Reading mutations in a nanobody against HrpB4

The target is HrpB4, a bacterial type III secretion protein, and the sequence used may cover just one domain. Its site combines helices rich in hydrophobic side chains with loops carrying both greasy and charged residues. The binder is a 123-residue nanobody, numbered sequentially rather than by an antibody scheme. All structures and outcomes here come from computation, and none has been measured.

Target sequence: MTTAMAASGAMARQRSTNEPRLTPADATQILLGWQRNARSTLQWLHRDWLALALGIDRETHSEDALTALRDRCDEACSIAVLRVLLPAPPTLEAFSATPATRLDALPVETGLRVLRMLALLARRAEVRRLVDRTTRKRLAEWIGCPLDDLLGKAAPEAPSLADAKRERAGTRALGSLDADALALEGLAMLPLMDTHPMMLRLALPREHDEQALAIAKPSEDDCEDAFALLRERIGPLLPEYAWLSG

Starting nanobody: QVQLVESGGGLAQAGGSLRLSCAASGRTDSIQTMAWFRQPPGKEREFVAAGLRIPGGTYYADSVKGRFTISRDNAKNTVYLQMNSLKPEDTAVYYCAASNYYPGLREGSFGYWGQGTQVTVSS

This is the structural model for those sequences.
């Protein structure tokens, strides 16, 4: 696999030639959504990041600080905290360049569900083989819709080559993941680009298990295009955010 | 668009110290994370330390915790790695890496890389 480290800018720009420009209406909705999230940062920011932004011990003091800030000055403090963590907001060009940047314009809870949907689509054969009703119910709750709406009603699939590689690499089984770990897997599916959904990253734990990250490095032969999944499989499930389907 | 240049490598005795520097140039205003990786002889490149743009946002590999300290001068777009209590196992080529976001700590999460600087620790 050739990494995208040095060559990503030129090749990525050429591959995006089919992406239409955002309409003024879509750009407006994206900017308003992003600003709504910025004004409510204290409602969705993970406590690890709050502790870092305030320079305090993240163990117990983050919970006390978060409660006090929300009670006193939620919007003004949200904006101030976000400015410490994200000094420069994305440009309009960044939102136009990829669907991934636009995920920060969703309500953050919805964006996390989208990341979990991406991860489950990458694991769809495993999900279809999963017979434990408790685990299936938990997964459906974490994505906010029935699993069949995301994956379709196809018959259980035989294990793929990608499934075999994940199993050999020691990838955690679906039943052992929590909702944040699943979202981190979805986030890792997004290609390395000049832009990335930074708010969704800040909604997830600051430190994470390196083993969980091992599955975030897809091979060329085994990967589905995350942007195609967002447009074709996930976007139709969120019709109120038509700009996601592009 | 971002170039990273490492310096400060060289030869050290076990128990000694070295300080590595990595200066970023070009379009540096969007860099959120700077990190050090190393490649020991005959082994895969591994994470050493990372520093976020925000003071106090540091990460260390278990093998270097307590011995190495990463620091970052945002005004100079430079990251430093103070390497104390050096061991022969620290012998490697050390690479500086940078990312425009808060990535995971695996090498595939970093978009910009330096050329590397050799560190050799003799017994």
């Amino acid at each position: 696999m050739t990494t995208a480290m040095a060559a990503s800018g030129a090749m990525a720009r050429q591959r995006s030639t089919n992406e239409p420009r955002l309409t003024p209406a879509d750009a407006t909705q994206i900017l308003l959504g992003w600003q709504r999230n910025a004004r409510s940062t204290l409602q969705w920011l993970h406590r690890d990041w709050l502790a870092l932004a305030l320079g305090i011990d993240r163990e117990t003091h983050s919970e006390d600080a978060l409660t006090a800030l929300r009670d006193r000055c939620d919007e003004a403090c949200s904006i101030a905290v976000l400015r410490v963590l994200l000094p420069a907001p994305p440009t309009l060009e960044a939102f136009s360049a990829t669907p991934a940047t636009r995920l920060d314009a969703l309500p953050v809870e919805t964006g996390l569900r989208v990341l979990r949907m991406l991860a489950l689509l990458a694991r769809r054969a495993e999900v279809r083989r999963l017979v434990d009703r408790t685990t299936r119910k938990r997964l459906a709750e974490w994505i906010g819709c029935p699993l069949d709406d995301l994956l379709g009603k196809a018959a259980p699939e035989a294990p793929s080559l990608a499934d075999a590689k994940r199993e050999r690499a020691g990838t955690r089984a679906l039943g052992s993941l929590d909702a944040d770990a699943l979202a981190l897997e979805g986030l890792a599916m997004l290609p390395l680009m000049d832009t990335h959904p930074m708010m969704l990253r800040l909604a997830l734990p600051r430190e994470h298990d390196e083993q969980a990250l091992a599955i975030a490095k897809p091979s060329e032969d085994d990967c589905e295009d995350a942007f195609a999944l967002l447009r074709e499989r996930i976007g139709p499930l969120l019709p109120e955010y038509a700009w996601l389907s592009g | 668009q971002v170039q990273l240049v490492e310096s400060g490598g060289g030869l050290a005795q076990a128990g000694g110290s070295l300080r590595l520097s990595c200066a970023a140039s070009g379009r540096t205003d969007s860099i959120q994370t700077m990190a050090w990786f190393r490649q020991p002889p005959g082994k895969e490149r591994e994470f050493v330390a990372a520093g976020l743009r925000i003071p106090g946002g540091t990460y260390y590999a278990d093998s270097v915790k307590g011995r190495f300290t990463i620091s970052r001068d945002n005004a100079k777009n430079t990251v430093y790695l103070q390497m104390n209590s050096l061991k022969p196992e620290d012998t490697a080529v050390y690479y500086c890496a940078a990312s425009n976001y808060y990535p995971g700590l695996r090498e595939g999460s970093f978009g910009y890389w330096g050329q590397g600087t050799q560190v050799t620790v003799s017994s």

At the start, the binder's CDR2 loop sets L52 against target W49, I54 against target L52 and L85, and Y59 against target R206 and E207. From CDR3, Y101, Y102 and R106 also reach the target. Mutations are always in the binder, and each design is built from and compared with the best design so far.

What does R106Q/Y112F in CDR3 do?

Prediction: The model finds binding about as likely as before. Binder R106 lies against target L213, whereas the shorter, neutral glutamine only grazes target E210 and I215, and the pose shifts. Neither ring at binder position 112 makes a lasting contact. The starting design stays.

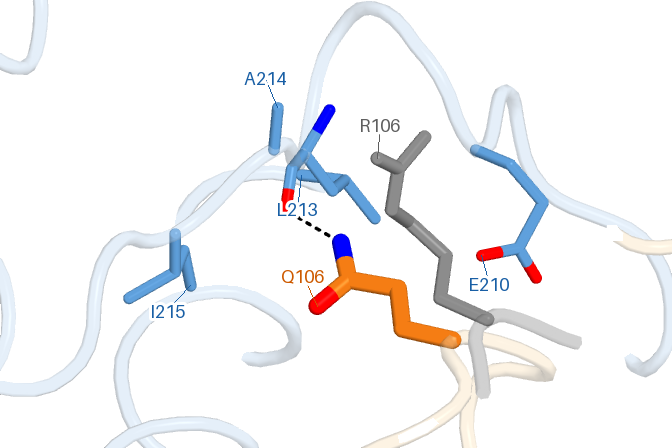
R106Q near target E210, L213 and I215, with the old side chain gray, the new one orange and target residues blue. In every panel, a dashed line is a polar contact in that particular model; the description keeps to bonds found in a majority of the models.

How does N100K/G111L, also in CDR3, fare?

Prediction: This design is more likely to bind, by the model. Binder N100 only brushes target D194 and M198, but lysine rests against D194, a suitable acidic partner. Leucine replaces a glycine with no steady contact and covers target L192, M193 and D194, while binder Y112 gains a hydrogen bond to D194. Charge pairing and hydrophobic burial may both help. Both mutations carry forward.

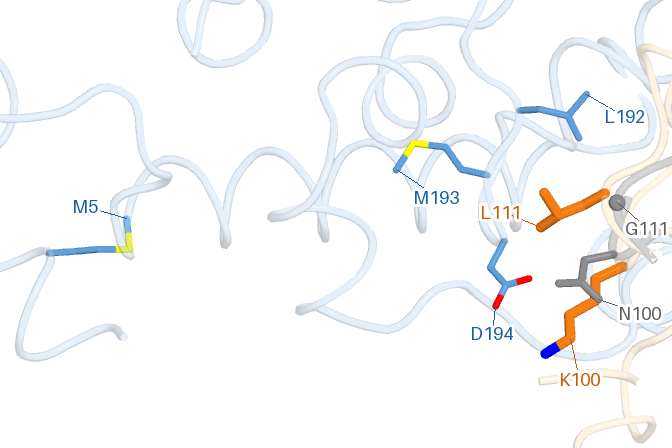
G111L and N100K beside target L192, M193 and D194.

What follows from G56P in CDR2 together with L111G?

Prediction: The pair is computed to be strongly unfavorable, and the model cannot place the binder reliably. Glycine removes the leucine that covers target L192 through D194. Proline stiffens the backbone at a position lightly touching target L52 and R206. Either could be responsible.

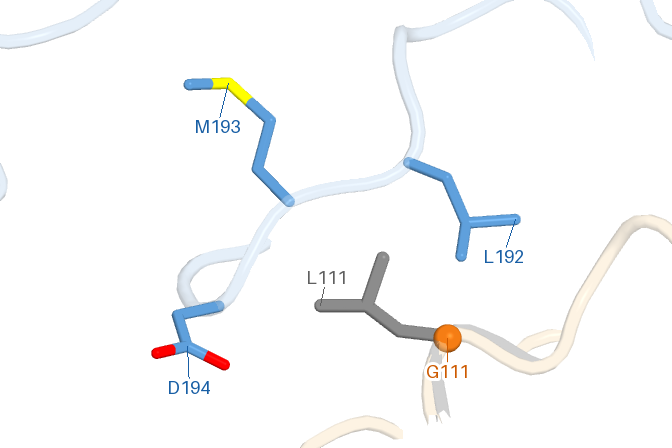
L111G laid onto the earlier design's pose, with target L192, M193 and D194.

And G56D on its own?

Prediction: Binding becomes less likely, by the model. Aspartate still skims target L52 but loses glycine's faint contact with target R206, even as binder K100 forms a salt bridge with target D194. The loop may prefer glycine's flexibility, or a charge may sit poorly beside leucine.

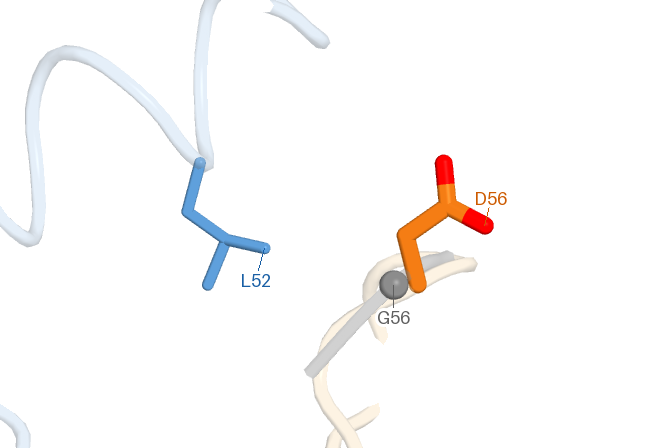
G56D next to target L52.

What happens with Y102Q/Y112I in CDR3?

Prediction: The model rates this design far less likely to bind. Binder Y102 nestles among target W49, M198 and L202, hydrogen-bonds to the backbone of target L85, and uses its own backbone to bond to target R201. Glutamine keeps only the W49 contact. Isoleucine cannot make Y112's hydrogen bond to target D194, the pose moves, and binder L111 leaves target L192. Losing the well-connected Y102 ring is a plausible cause, though both tyrosines change together.

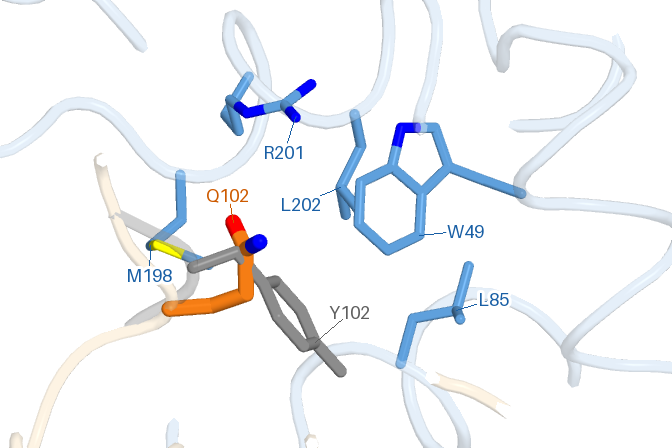
Y102Q among target W49, L85, M198, R201 and L202.

How does L111F compare?

Prediction: It is computed to be highly unfavorable. Binder L111 spans target L192, M193 and D194, while phenylalanine holds only M193. Both are hydrophobic, so shape probably matters: a branched side chain seems to fit where a flat ring does not.

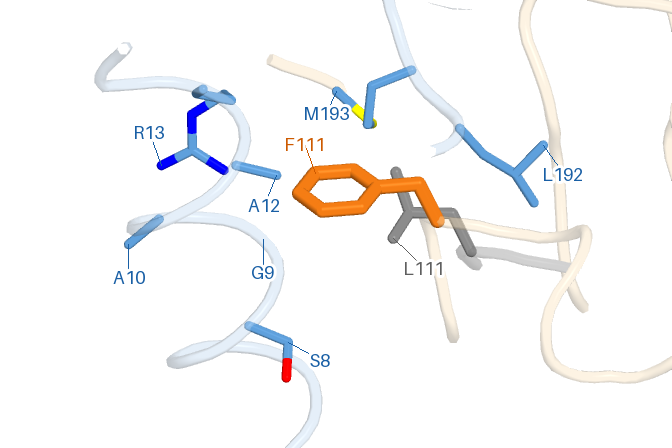
L111F with target L192, M193 and the stretch around A10.

What about Q32K in CDR1 with Y101W in CDR3?

Prediction: This design is much less likely to bind, by the model. Binder position 32 stays marginal near target L85. Tryptophan keeps Y101's contact with target M198 but trades H196 for L192 and M193. Binder L111 loses target L192, R106 loses target I215, and Y59 loses its hydrogen bond to the backbone of target R206. The larger ring may crowd its neighbors, although the mutations are not separated.

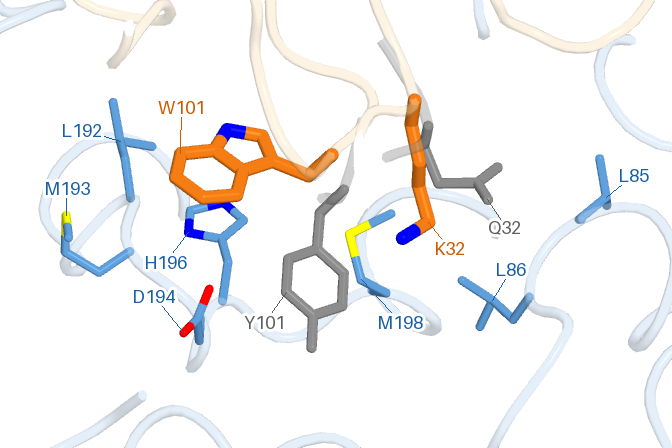
Y101W and Q32K with target L85, L192, M193, H196 and M198.

Where does D29M in CDR1 with G104N in CDR3 lead?

Prediction: The result is computed to be unfavorable. Binder position 29 has no stable contact either way. Asparagine reaches target L213, where glycine only grazes target E210, and binder Y101 gains packing and a backbone hydrogen bond at target M193. These added contacts do not explain the decline.

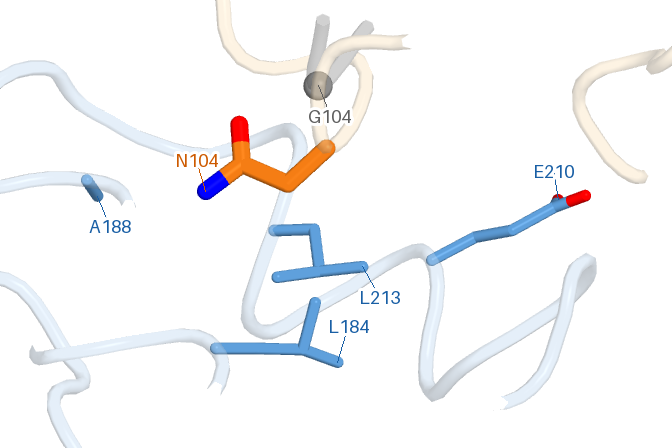
G104N near target E210 and L213.

What is the effect of R53K in CDR2 with K100N?

Prediction: By the model, this binder is less likely to bind. Neither residue at binder position 53 engages the target steadily. Asparagine at 100 returns to a glancing touch on target D194 and M198. That suggests lysine's reach and charge are useful, though R53K could affect its own loop.

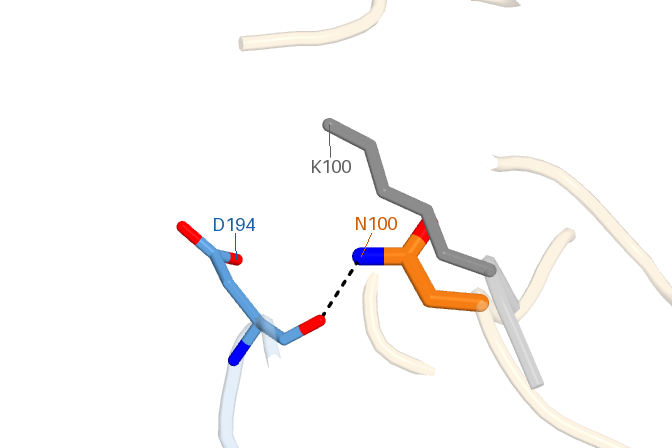
K100N beside target D194.

How does the model treat Y59L in CDR2?

Prediction: It computes an unfavorable change. Leucine still lies against target R206 and E207 but lacks the hydroxyl that bonds to the R206 backbone. Tyrosine's broad, partly polar ring probably suits these charged neighbors better.

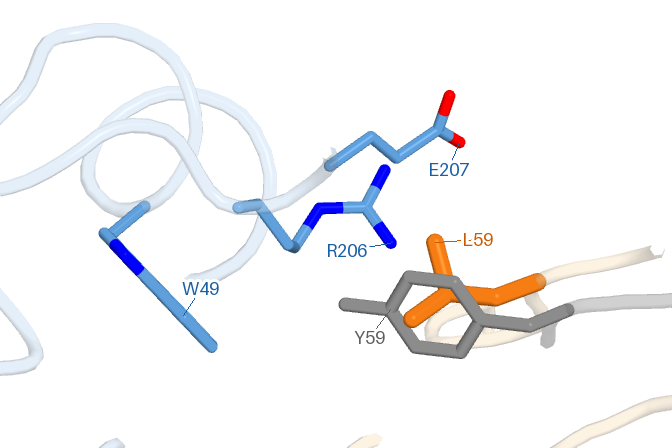
Y59L with target W49, R206 and E207.

What does I54A do in the same loop?

Prediction: Binding is far less likely, by the model. Binder I54 fits against target L52, V84 and L85, and alanine reaches only L52. This isolated mutation suggests that the greasy helical patch needs a sizable hydrophobic partner.

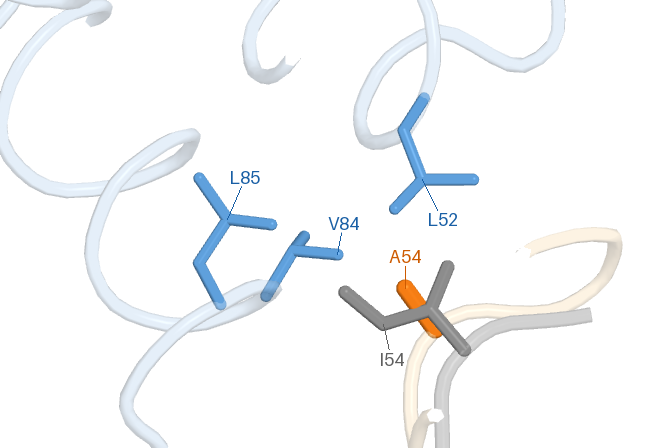
I54A facing target L52, V84 and L85.

What comes of Y102R alone?

Prediction: It is computed to be very unfavorable, with no dependable pose. Arginine would bring a flexible, charged chain to where tyrosine meets target W49, M198 and L202, near the positive R201. Together with the glutamine design, this points to a need for the aromatic ring.

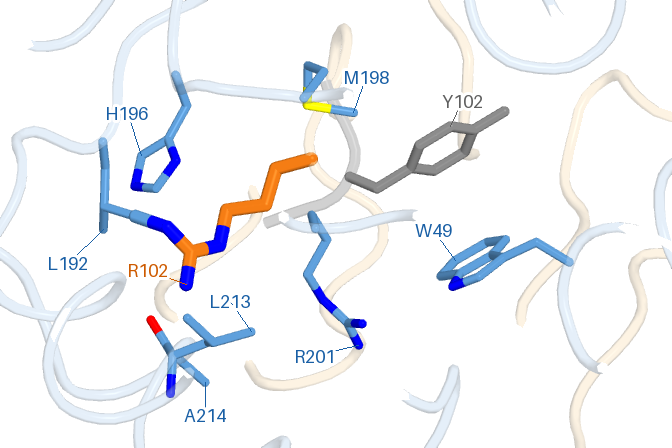
Y102R with target W49, H196, M198 and R201.

How about L52E in CDR2 with S109G in CDR3?

Prediction: The model makes this design much less likely to bind. Binder L52 leans on target W49, whereas glutamate only skirts target W49, L52 and R206. Binder position 109 keeps its faint touch on target L192. Swapping hydrophobic contact for charge is the likelier cause, but it is not isolated.

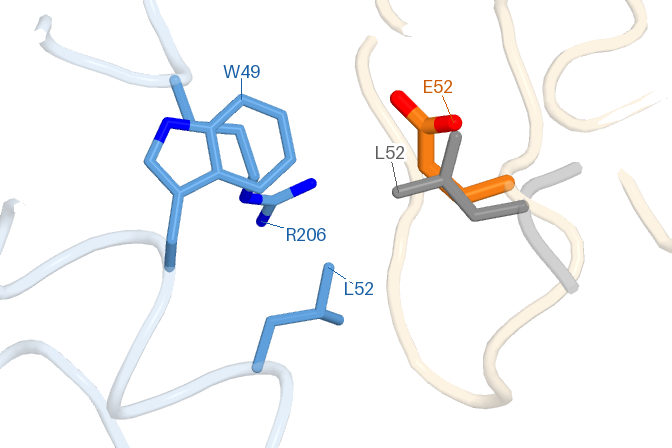
L52E near target W49, L52 and R206.

What does G104T/S109K bring to CDR3?

Prediction: The combination is computed to be unfavorable. Lysine turns serine's light touch on target L192 into firm contact and hydrogen-bonds to the backbone of target L190, while threonine loses glycine's brush with target E210. The pose shifts and binder Y101 leaves target H196 and M198, which may outweigh the gains.

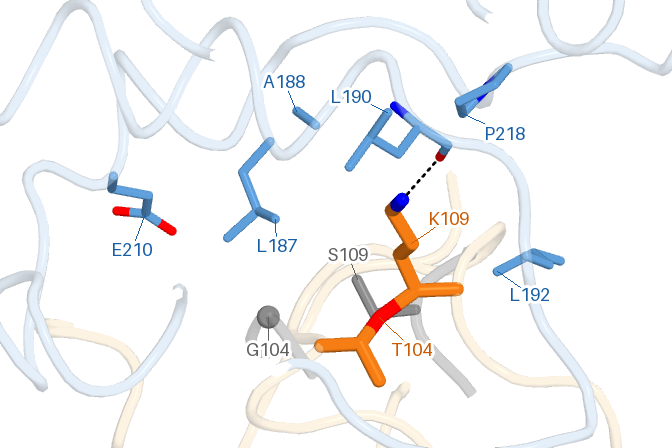
S109K and G104T with target L190, L192 and E210.

How does P55H in CDR2 turn out?

Prediction: This design is far less likely to bind, by the model, which finds no trustworthy placement. Binder P55 hardly meets target L52, so lost contact explains little. Proline may shape the loop that presents binder I54, or histidine may be too bulky.

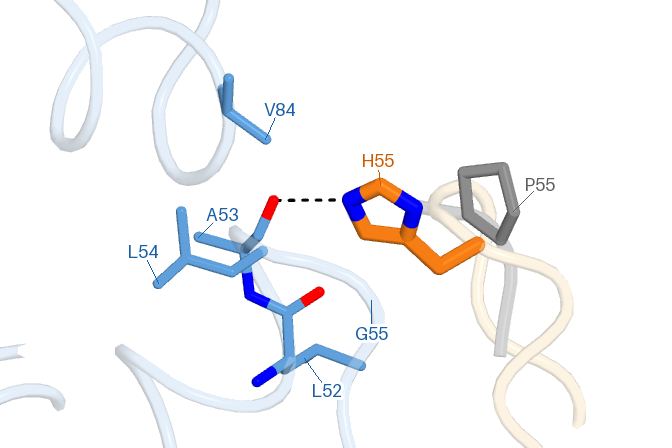
P55H near target L52, A53 and V84.

What happens with Y101H?

Prediction: It is computed to be strongly favorable. Like tyrosine, histidine sits against target H196 and M198. Binder Y112 now rests on target D194 and K100 forms a salt bridge with it, while Y59 loses its hydrogen bond. The smaller ring may let CDR3 settle better, but that salt bridge also appears in several unfavorable designs, so the contacts only partly explain the gain. Y101H carries forward.

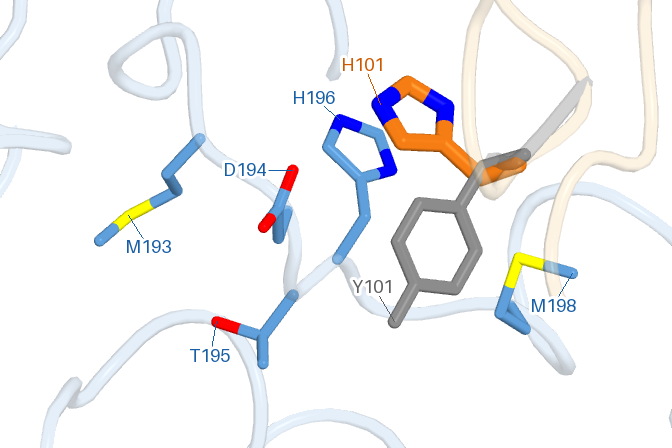
Y101H beside target D194, H196 and M198.

What does G108W/L111V do in CDR3?

Prediction: Binding becomes much less likely, by the model. Binder G108 merely grazes target L192, while tryptophan reaches target A216, K217 and P218. The shorter valine loses leucine's hold on target L192 and M193, and binder Y112 no longer packs against target D194. The new contacts apparently fail to compensate, though either mutation could be at fault.

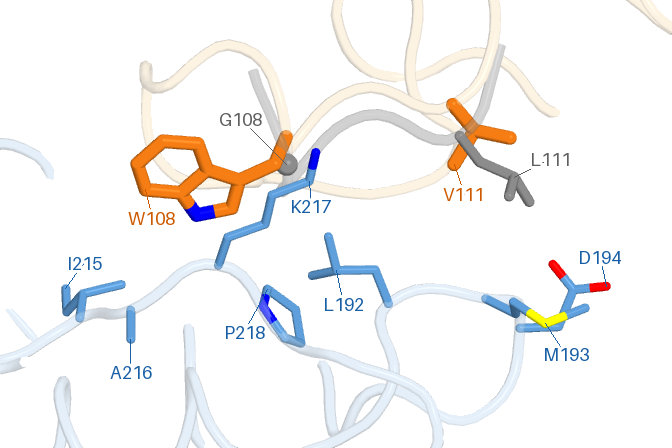
G108W and L111V with target L192, M193, A216, K217 and P218.

The best design overall carries N100K/Y101H/G111L. By the model, it is far more likely to bind than the start, and its interface is predicted with confidence.

Final nanobody: QVQLVESGGGLAQAGGSLRLSCAASGRTDSIQTMAWFRQPPGKEREFVAAGLRIPGGTYYADSVKGRFTISRDNAKNTVYLQMNSLKPEDTAVYYCAASKHYPGLREGSFLYWGQGTQVTVSS

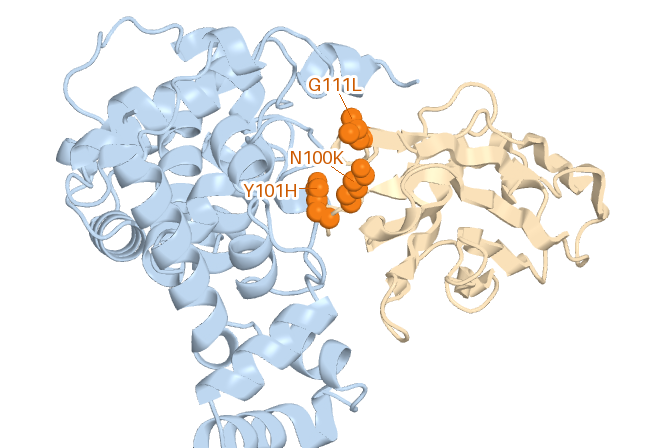
The final complex, with the target pale blue, the binder pale orange and side chains that differ from the start as orange spheres.

The predictions favor hydrophobic cover for the target's helices: binder Y102 among target W49, M198 and L202, binder I54 on target L52 and L85, and probably binder L52 on target W49. Along the target loop from L192 to H196, they favor a compact histidine at binder position 101, leucine at 111, and lysine at 100 pairing with target D194, supported by binder Y112. Tyrosine suits binder position 59, beside target R206 and E207. Binder L105 and R106 bond to target E210 in the final model, though their importance is unestablished.

The predictions argue against charge at binder position 102 and perhaps 52, shrinking I54, and a large ring at 111 or possibly 101. They also favor keeping binder P55, G56 and probably G104, which may shape their loops while making little contact themselves.